# Mutations in a nanobody designed against a Lokiarchaeum DUF211 protein

The target was a DUF211 domain-containing protein from Lokiarchaeum sp.

Target sequence: MRVKYLLDVLKPHSPSVDFVAHALMDVNGVDRVSVKLDELDQKTASLHINIAGSDISFEELTNKMEELNCAIHSIDEVSIGQDDTKTDF

Starting nanobody, numbered sequentially along the chain: QVQLVETGGGLVQTGGSLRLSCKASGRTSGILSMGWFRQAPGKERDFVAKIIWISGSTTYADSVKGRFTISRDNASNMVYLLMNNLKPEDTAVYYCAAANVIVIKDLYPDEVDYWGQGTQVTVSS

Co-folded model of the target and the binder:
């Protein structure tokens, strides 16, 4: 079952955006993570995170976000089934 | 805004080497990834390589692994693509790309925020 999540996330100063992206790849079923920095202030960063894969548990995603001290502000999109598959450019 | 300027393209024989350079200027503080795409006539723009700016982590398309090397110089906002063992199939316009996104796998064209003008690489037999 192909799954795609688009999340709006608040991240404290640590960990880095790069670390967050790599850590999300460790969640079972995830095969692609894209993290966009939307806003940055002195204490937090707003991120738009695209997560795609097969049979991804949202509970595992939320647990991983808690481990990273990140707060999911909103779920902007959930897609299940066939995903928008990009061919090589 | 951000400007990307490529240099280093040209004509080279099969088996030869070229090094492409890309300088980023302007409001570069939001850039999280830089990379290279290429487009042959009549084809879509293909991912070649990217580097995550802060960590230096690299990703390569399967077709160029072992032959191409992406690197960076953070101090000068430069990204390089060293292309070795060039083949006629590598003939394309090469575009520098910059994105306000970190992607762990290949970067897609619609995730790119800034494109360079492109530099022609021609590999003759």
């Amino acid at each position: 079952m192909r799954v795609k999540y688009l999340l709006d996330v608040l991240k404290p100063h640590s960990p880095s955006v790069d670390f967050v992206a790599h850590a999300l790849m460790d969640v079972n079923g995830v095969d692609r993570v894209s993290v966009k920095l939307d806003e940055l202030d002195q204490k937090t960063a707003s991120l738009h995170i695209n997560i795609a894969g097969s049979d991804i548990s949202f509970e595992e995603l939320t647990n991983k976000m808690e481990e990273l001290n990140c707060a999911i502000h909103s779920i902007d999109e959930v897609s299940i089934g066939q995903d928008d598959t990009k061919t090589d450019f | 805004q951000v400007q990307l300027v490529e240099t280093g393209g040209g004509l080279v024989q099969t088996g030869g080497s070229l090094r492409l350079s890309c300088k980023a200027s302007g409001r570069t503080s939001g850039i999280l990834s830089m990379g290279w795409f290429r487009q042959a006539p009549g084809k879509e723009r293909d991912f070649v390589a990217k580097i995550i700016w802060i960590s230096g982590s690299t990703t390569y398309a399967d077709s160029v692994k072992g032959r191409f090397t992406i690197s960076r110089d953070n101090a000068s906002n430069m990204v390089y693509l060293l292309m070795n063992n060039l083949k006629p199939e590598d003939t394309a316009v090469y575009y520098c790309a910059a994105a306000n996104v970190i992607v762990i796998k290949d970067l897609y064209p619609d995730e790119v925020d800034y494109w360079g003008q492109g530099t022609q690489v021609t590999v003759s037999s």

All structures and binding outcomes described here were predicted computationally, not measured.

## Step 1: Ile102Asn and Val103Pro

With Ile102Asn and Val103Pro in the nanobody's CDR3, predicted affinity was much lower than for the starting design, which remained the incumbent. Ile102 had packed against target Val17 and Asp18 and shared a backbone hydrogen bond with target Val35, while Val103 lay against target Ser34. The variant had no reliable binding mode. Lost nonpolar packing or a backbone constrained by proline could have been responsible.

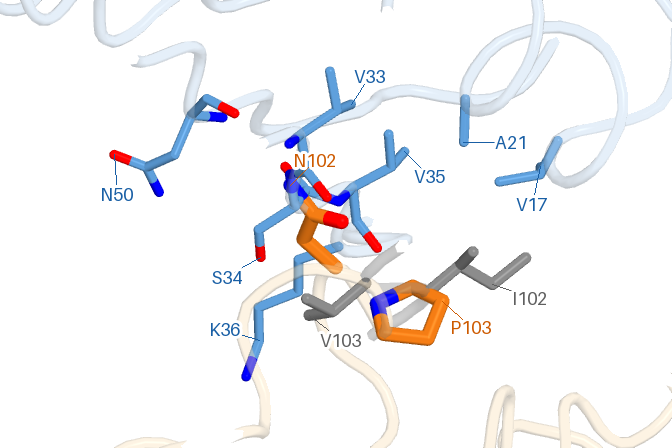
Ile102Asn and Val103Pro overlaid on the incumbent's pose near target Val17, Ala21, Ser34 and Val35, with old side chains gray, new ones orange and target residues blue. In every panel, a dashed line is a polar contact in that particular model; the text follows the consensus of the predictions, so the two can differ.

## Step 2: Lys105Asn and Pro109Phe

The CDR3 mutations Lys105Asn and Pro109Phe left predicted affinity essentially unchanged and were not kept. Lys105 had rested against target Asp31, whereas the shorter, neutral asparagine only grazed it and nearby residues. Position 109 made no lasting contact in either form, suggesting that neither original side chain was essential.

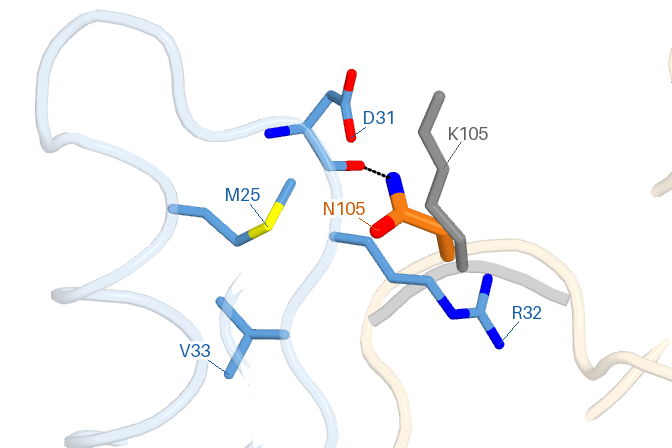
Lys105Asn beside target Met25, Asp31, Arg32 and Val33.

## Step 3: Ile54Phe, Ile102Met and Asp106Val

Combining Ile54Phe in CDR2 with Ile102Met and Asp106Val gave lower predicted affinity, and the incumbent stood. Ile54 had made no persistent contact, and the backbone of Asp106 had hydrogen-bonded to target Arg32. The variant could not be placed with confidence. Flexible methionine may have fitted against target Val17 less well than branched isoleucine, but its effect was not isolated.

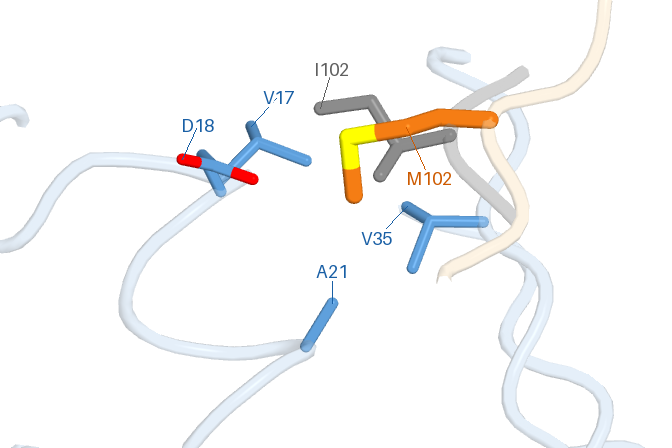
Ile102Met near target Val17, Asp18, Ala21 and Val35.

## Step 4: Lys105Arg and Asp106Pro

Predicted affinity was far lower after Lys105Arg and Asp106Pro, and both were discarded. The original residues had contacted target Asp31 and Arg32, respectively, but the variant's placement was uncertain. Arginine preserved the positive charge, so proline, which removes a backbone NH and restricts the loop, was the more plausible cause.

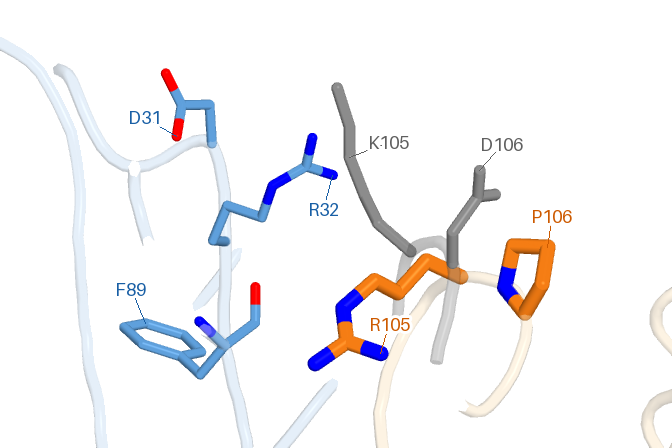
Lys105Arg and Asp106Pro with target Asp31, Arg32 and Phe89.

## Step 5: Ile102Thr, Leu107Val and Tyr108Arg

Ile102Thr, Leu107Val and Tyr108Arg together produced much lower predicted affinity, leaving the incumbent in place. Leu107 had only brushed target Arg32, whereas Tyr108 had hydrogen-bonded to it and packed against both it and target Phe89. No dependable pose emerged. Threonine offered less nonpolar surface at 102, although any of the three mutations could have contributed.

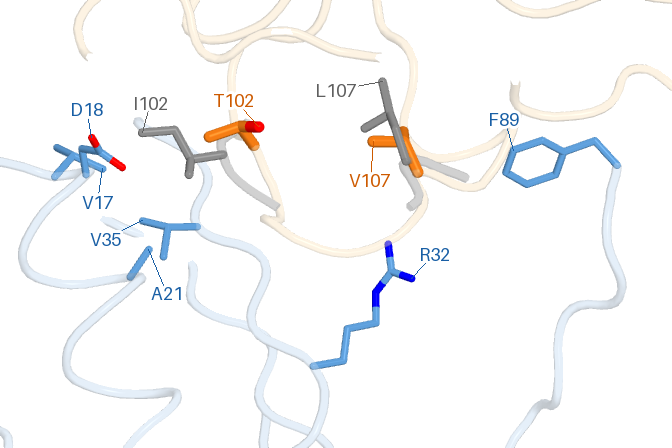
Ile102Thr and Leu107Val overlaid on the incumbent's pose near target Val17, Asp18, Arg32 and Val35.

## Step 6: Tyr108Val, Pro109Tyr and Asp110Glu

A variant carrying Tyr108Val, Pro109Tyr and Asp110Glu had lower predicted affinity and was rejected. Valine gave up the tyrosine's hydrogen bond and packing, retaining only marginal contact with target Arg32. Positions 109 and 110 engaged the target neither before nor after, so the shortened side chain at 108 was the likeliest explanation.

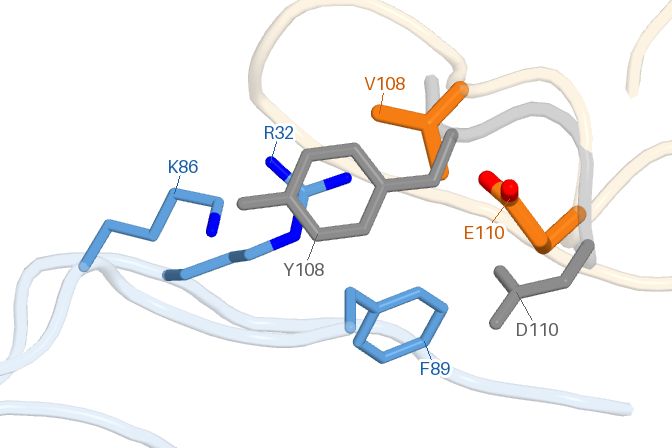
Tyr108Val and Asp110Glu with target Arg32, Lys86 and Phe89.

## Step 7: Ser57Asn and Asp106Ser

Ser57Asn in CDR2, paired with Asp106Ser, also gave lower predicted affinity than the incumbent and was dropped. Residue 57 stayed peripheral, skimming target His22 and now Asp18. Ser106 kept the backbone hydrogen bond to target Arg32, and nanobody Lys105 gained a bond to the backbone of target Asp31. These contacts did not explain the decline.

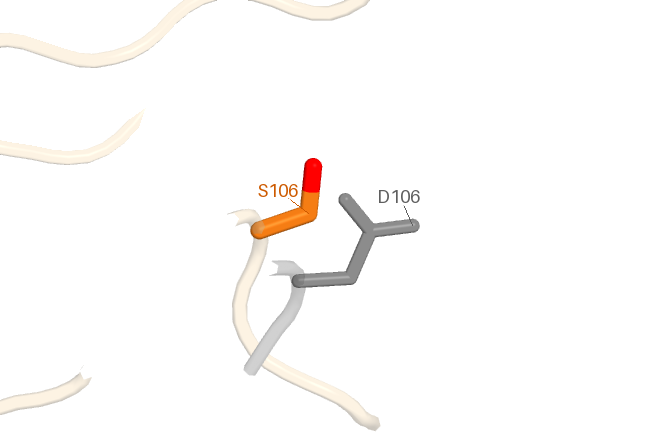
Close-up of Asp106Ser in the nanobody.

## Step 8: Tyr108Arg and Asp110Ser

With Tyr108Arg and Asp110Ser, predicted affinity was higher, and this variant became the incumbent. Arg108 still packed against target Arg32, but lost the hydrogen bond and the contact with target Phe89, and brought two positive charges together. Residue 110 still had no stable contact. Elsewhere, nanobody Lys105 gained a hydrogen bond to the backbone of target Asp31, while Ile104 lost its backbone bond with target Val33.

The contacts offered no clear reason for the gain, although a more positive loop may have suited this acidic target. The result also suggested that Arg108 alone did not account for the loss in step 5.

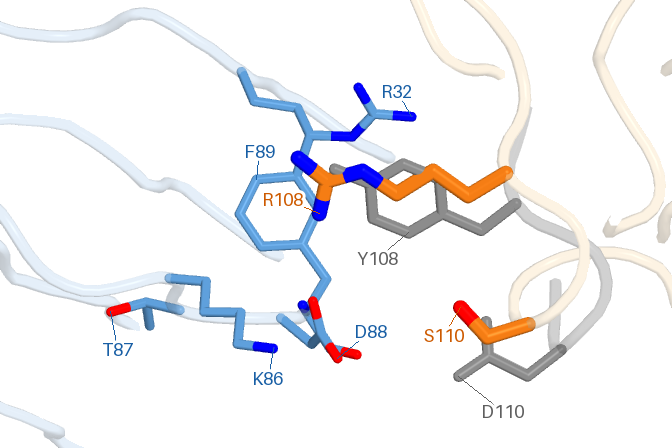
Tyr108Arg and Asp110Ser near target Arg32, Lys86, Asp88 and Phe89.

## Step 9: Ser55Met

Predicted affinity was lower for the single CDR2 mutation Ser55Met, so serine was retained. It had hydrogen-bonded to target Asp18. Methionine packed against that residue and bonded to it through the backbone, but a long nonpolar side chain was probably a poorer neighbor for the carboxylate.

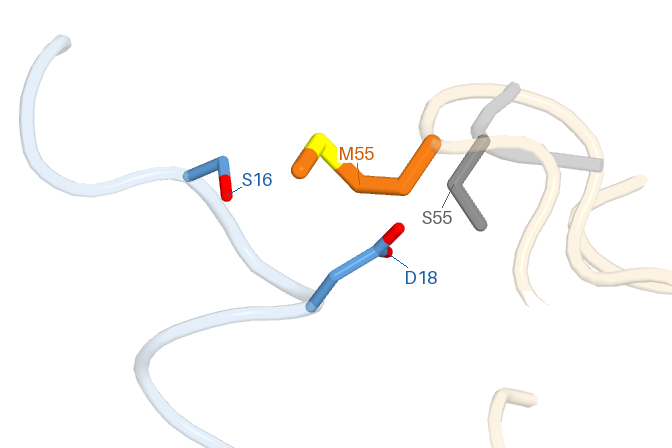
Ser55Met beside target Ser16 and Asp18.

## Step 10: Asn100Leu, Arg108Gly and Ser110Phe

Asn100Leu, Arg108Gly and Ser110Phe, all in CDR3, resulted in far lower predicted affinity and were not adopted. Asn100 had lightly touched target Val35, Lys36 and Leu37, and Ser110 had no regular partner. The variant lacked a well-defined pose. Glycine removed the side chain that packed against target Arg32 and may have loosened the loop, but the three effects were inseparable.

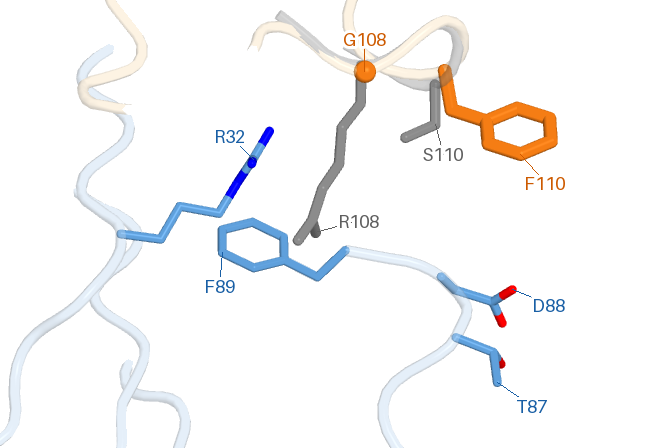
Arg108Gly and Ser110Phe with target Arg32, Thr87, Asp88 and Phe89.

## Step 11: Ile52Tyr, Ile104Pro and Asp106Glu

Ile52Tyr in CDR2, together with Ile104Pro and Asp106Glu, gave much higher predicted affinity, and all three entered the incumbent. Whereas Ile52 had scarcely reached target Asp18, tyrosine packed against Asp18 and His22 and hydrogen-bonded to the latter. Pro104 preserved the packing against target Ala21, His22 and Met25 and added Val33. Glu106 maintained the backbone bond to target Arg32, and nanobody Ile102 shifted from target Val17 toward Asp18 and Ala21.

Position 104 had already lost its backbone hydrogen bond, so proline may have stiffened the loop at little cost. No mutation could be credited individually.

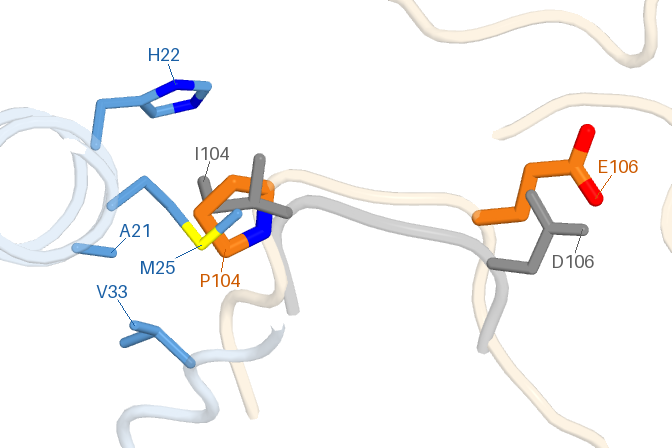
Ile104Pro and Asp106Glu with target Ala21, His22, Met25 and Val33.

## Step 12: Tyr52Leu, Ile102Gln and Lys105Tyr

After Tyr52Leu, Ile102Gln and Lys105Tyr, predicted affinity was far lower, and the incumbent was unchanged. The mutations removed the tyrosine that bonded to target His22, the isoleucine against target Ala21, and a lysine that now packed against target Met25. No convincing pose was found, possibly because polar glutamine suited the site at 102 poorly.

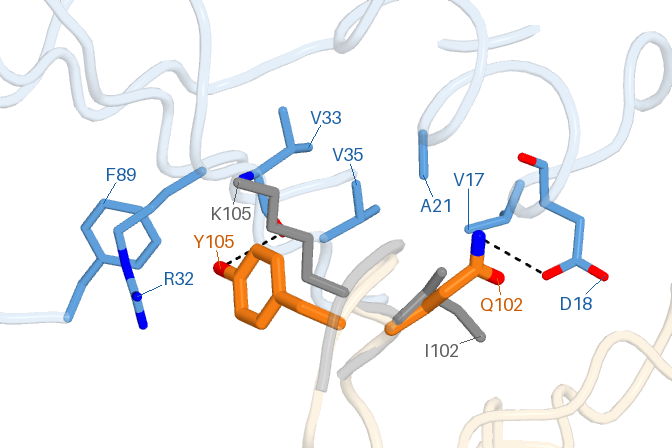
Ile102Gln and Lys105Tyr near target Val17, Ala21, Arg32 and Val35.

## Step 13: Tyr52Ser

Tyr52Ser alone yielded higher predicted affinity and was carried forward. Serine traded the ring's packing and its bond to target His22 for a hydrogen bond to target Asp18. Nanobody Ser55 gained packing against Asp18, and Ile102 moved back from target Ala21 to Val17. The small hydroxyl side chain apparently let CDR2 settle around the carboxylate.

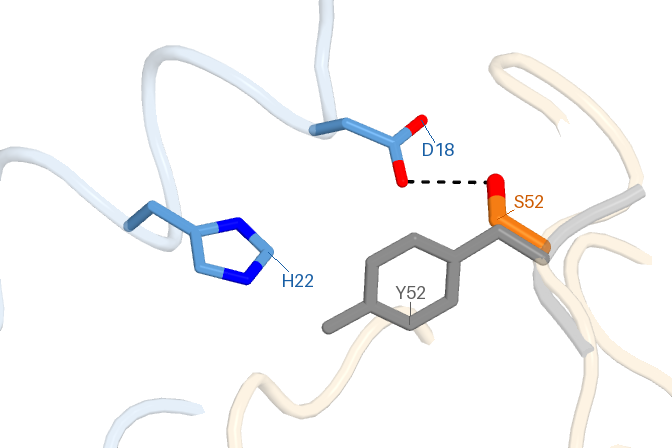
Tyr52Ser beside target Asp18 and His22.

## Step 14: Ser55Asp

Ser55Asp made no appreciable difference to predicted affinity and was not retained. Aspartate still packed against target Asp18, but replaced a hydrogen bond with a close approach of like charges. The contacts did not explain this tolerance. Alongside the methionine result, it hinted that a small polar residue was sufficient here.

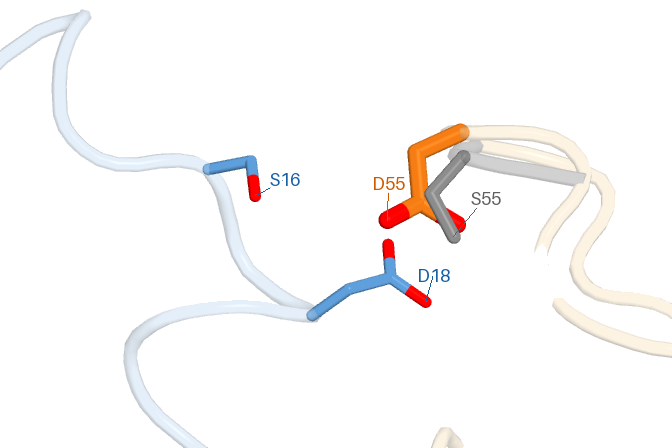
Ser55Asp beside target Ser16 and Asp18.

## Step 15: Glu111Gln

Predicted affinity was much lower with Glu111Gln in CDR3, and glutamate stayed. It had formed a salt bridge with target Arg32, and the variant had no trustworthy pose. Because glutamine is similar in size but neutral, this single mutation pointed to the charge as the important feature.

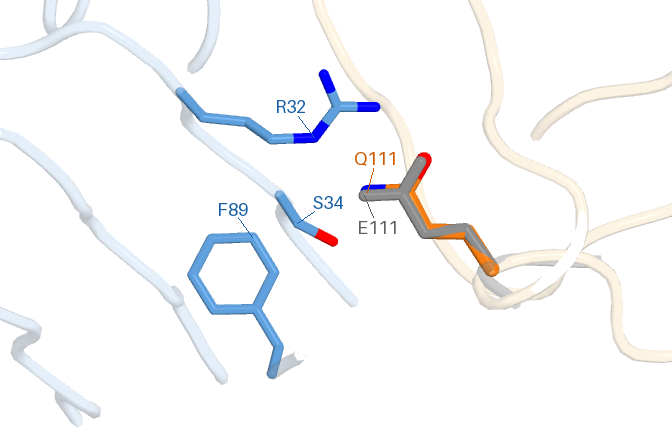
Glu111Gln overlaid on the incumbent's pose near target Arg32, Ser34 and Phe89.

## Step 16: Ser52Ala, Ile102Arg and Ser110Phe

The combination of Ser52Ala, Ile102Arg and Ser110Phe had far lower predicted affinity and was set aside. Alanine removed the hydroxyl that bonded to target Asp18, arginine put a long charged group where isoleucine had packed against target Val17, and phenylalanine added bulk where serine had just reached target Asp88. Without a reliable pose, these possible causes could not be distinguished.

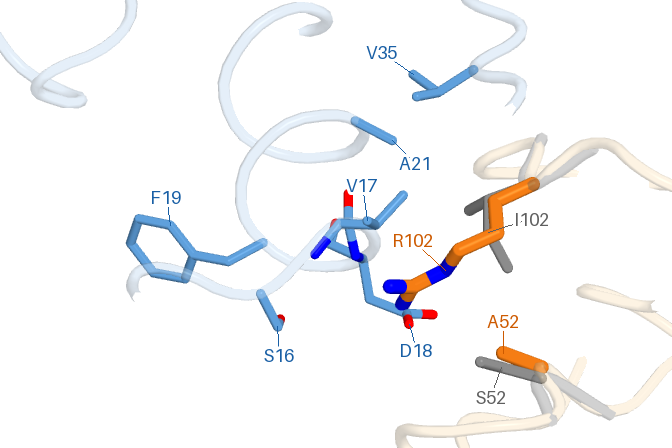
Ile102Arg and Ser52Ala overlaid on the incumbent's pose near target Val17, Asp18, Ala21 and Val35.

## The final design and the target's preferences

The best design was the incumbent from step 13, which carried Ile52Ser, Ile104Pro, Asp106Glu, Tyr108Arg and Asp110Ser. Its interface was modelled with confidence, and its predicted affinity was much higher than that of the starting nanobody.

Final sequence: QVQLVETGGGLVQTGGSLRLSCKASGRTSGILSMGWFRQAPGKERDFVAKISWISGSTTYADSVKGRFTISRDNASNMVYLLMNNLKPEDTAVYYCAAANVIVPKELRPSEVDYWGQGTQVTVSS

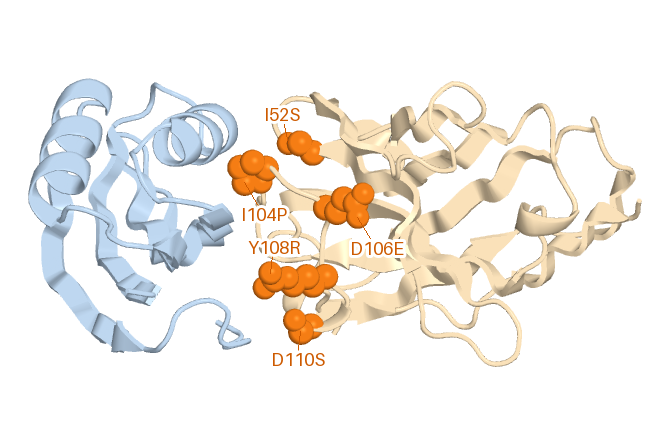
The final complex, with the target pale blue, the nanobody pale orange and side chains that differ from the start shown as orange spheres.

The predictions favored a CDR3 lying along the target strand from Asp31 to Lys36, with nonpolar side chains at nanobody positions 101 to 104. Val101 and Val103 packed against that strand, Ile102 against target Val17 and Asp18, and Pro104 against the helix face bearing target Ala21, His22 and Met25. Leu32 in the nanobody's CDR1 added packing against target Lys36 and Leu37.

Two charged target residues shaped the remaining preferences. Around target Asp18, the predictions favored small polar side chains, with serine preferred to tyrosine at nanobody position 52 and to methionine at 55. At target Arg32, they favored a negative charge from Glu111, a backbone hydrogen bond from residue 106 and a large side chain, arginine or tyrosine, at 108.

The clearest changes to avoid were neutralizing Glu111 and placing a long nonpolar residue at 55. Replacing Ile102, shrinking residue 108 and introducing proline at 103 or 106 also accompanied lower predicted affinity every time, although each was tested only alongside other mutations.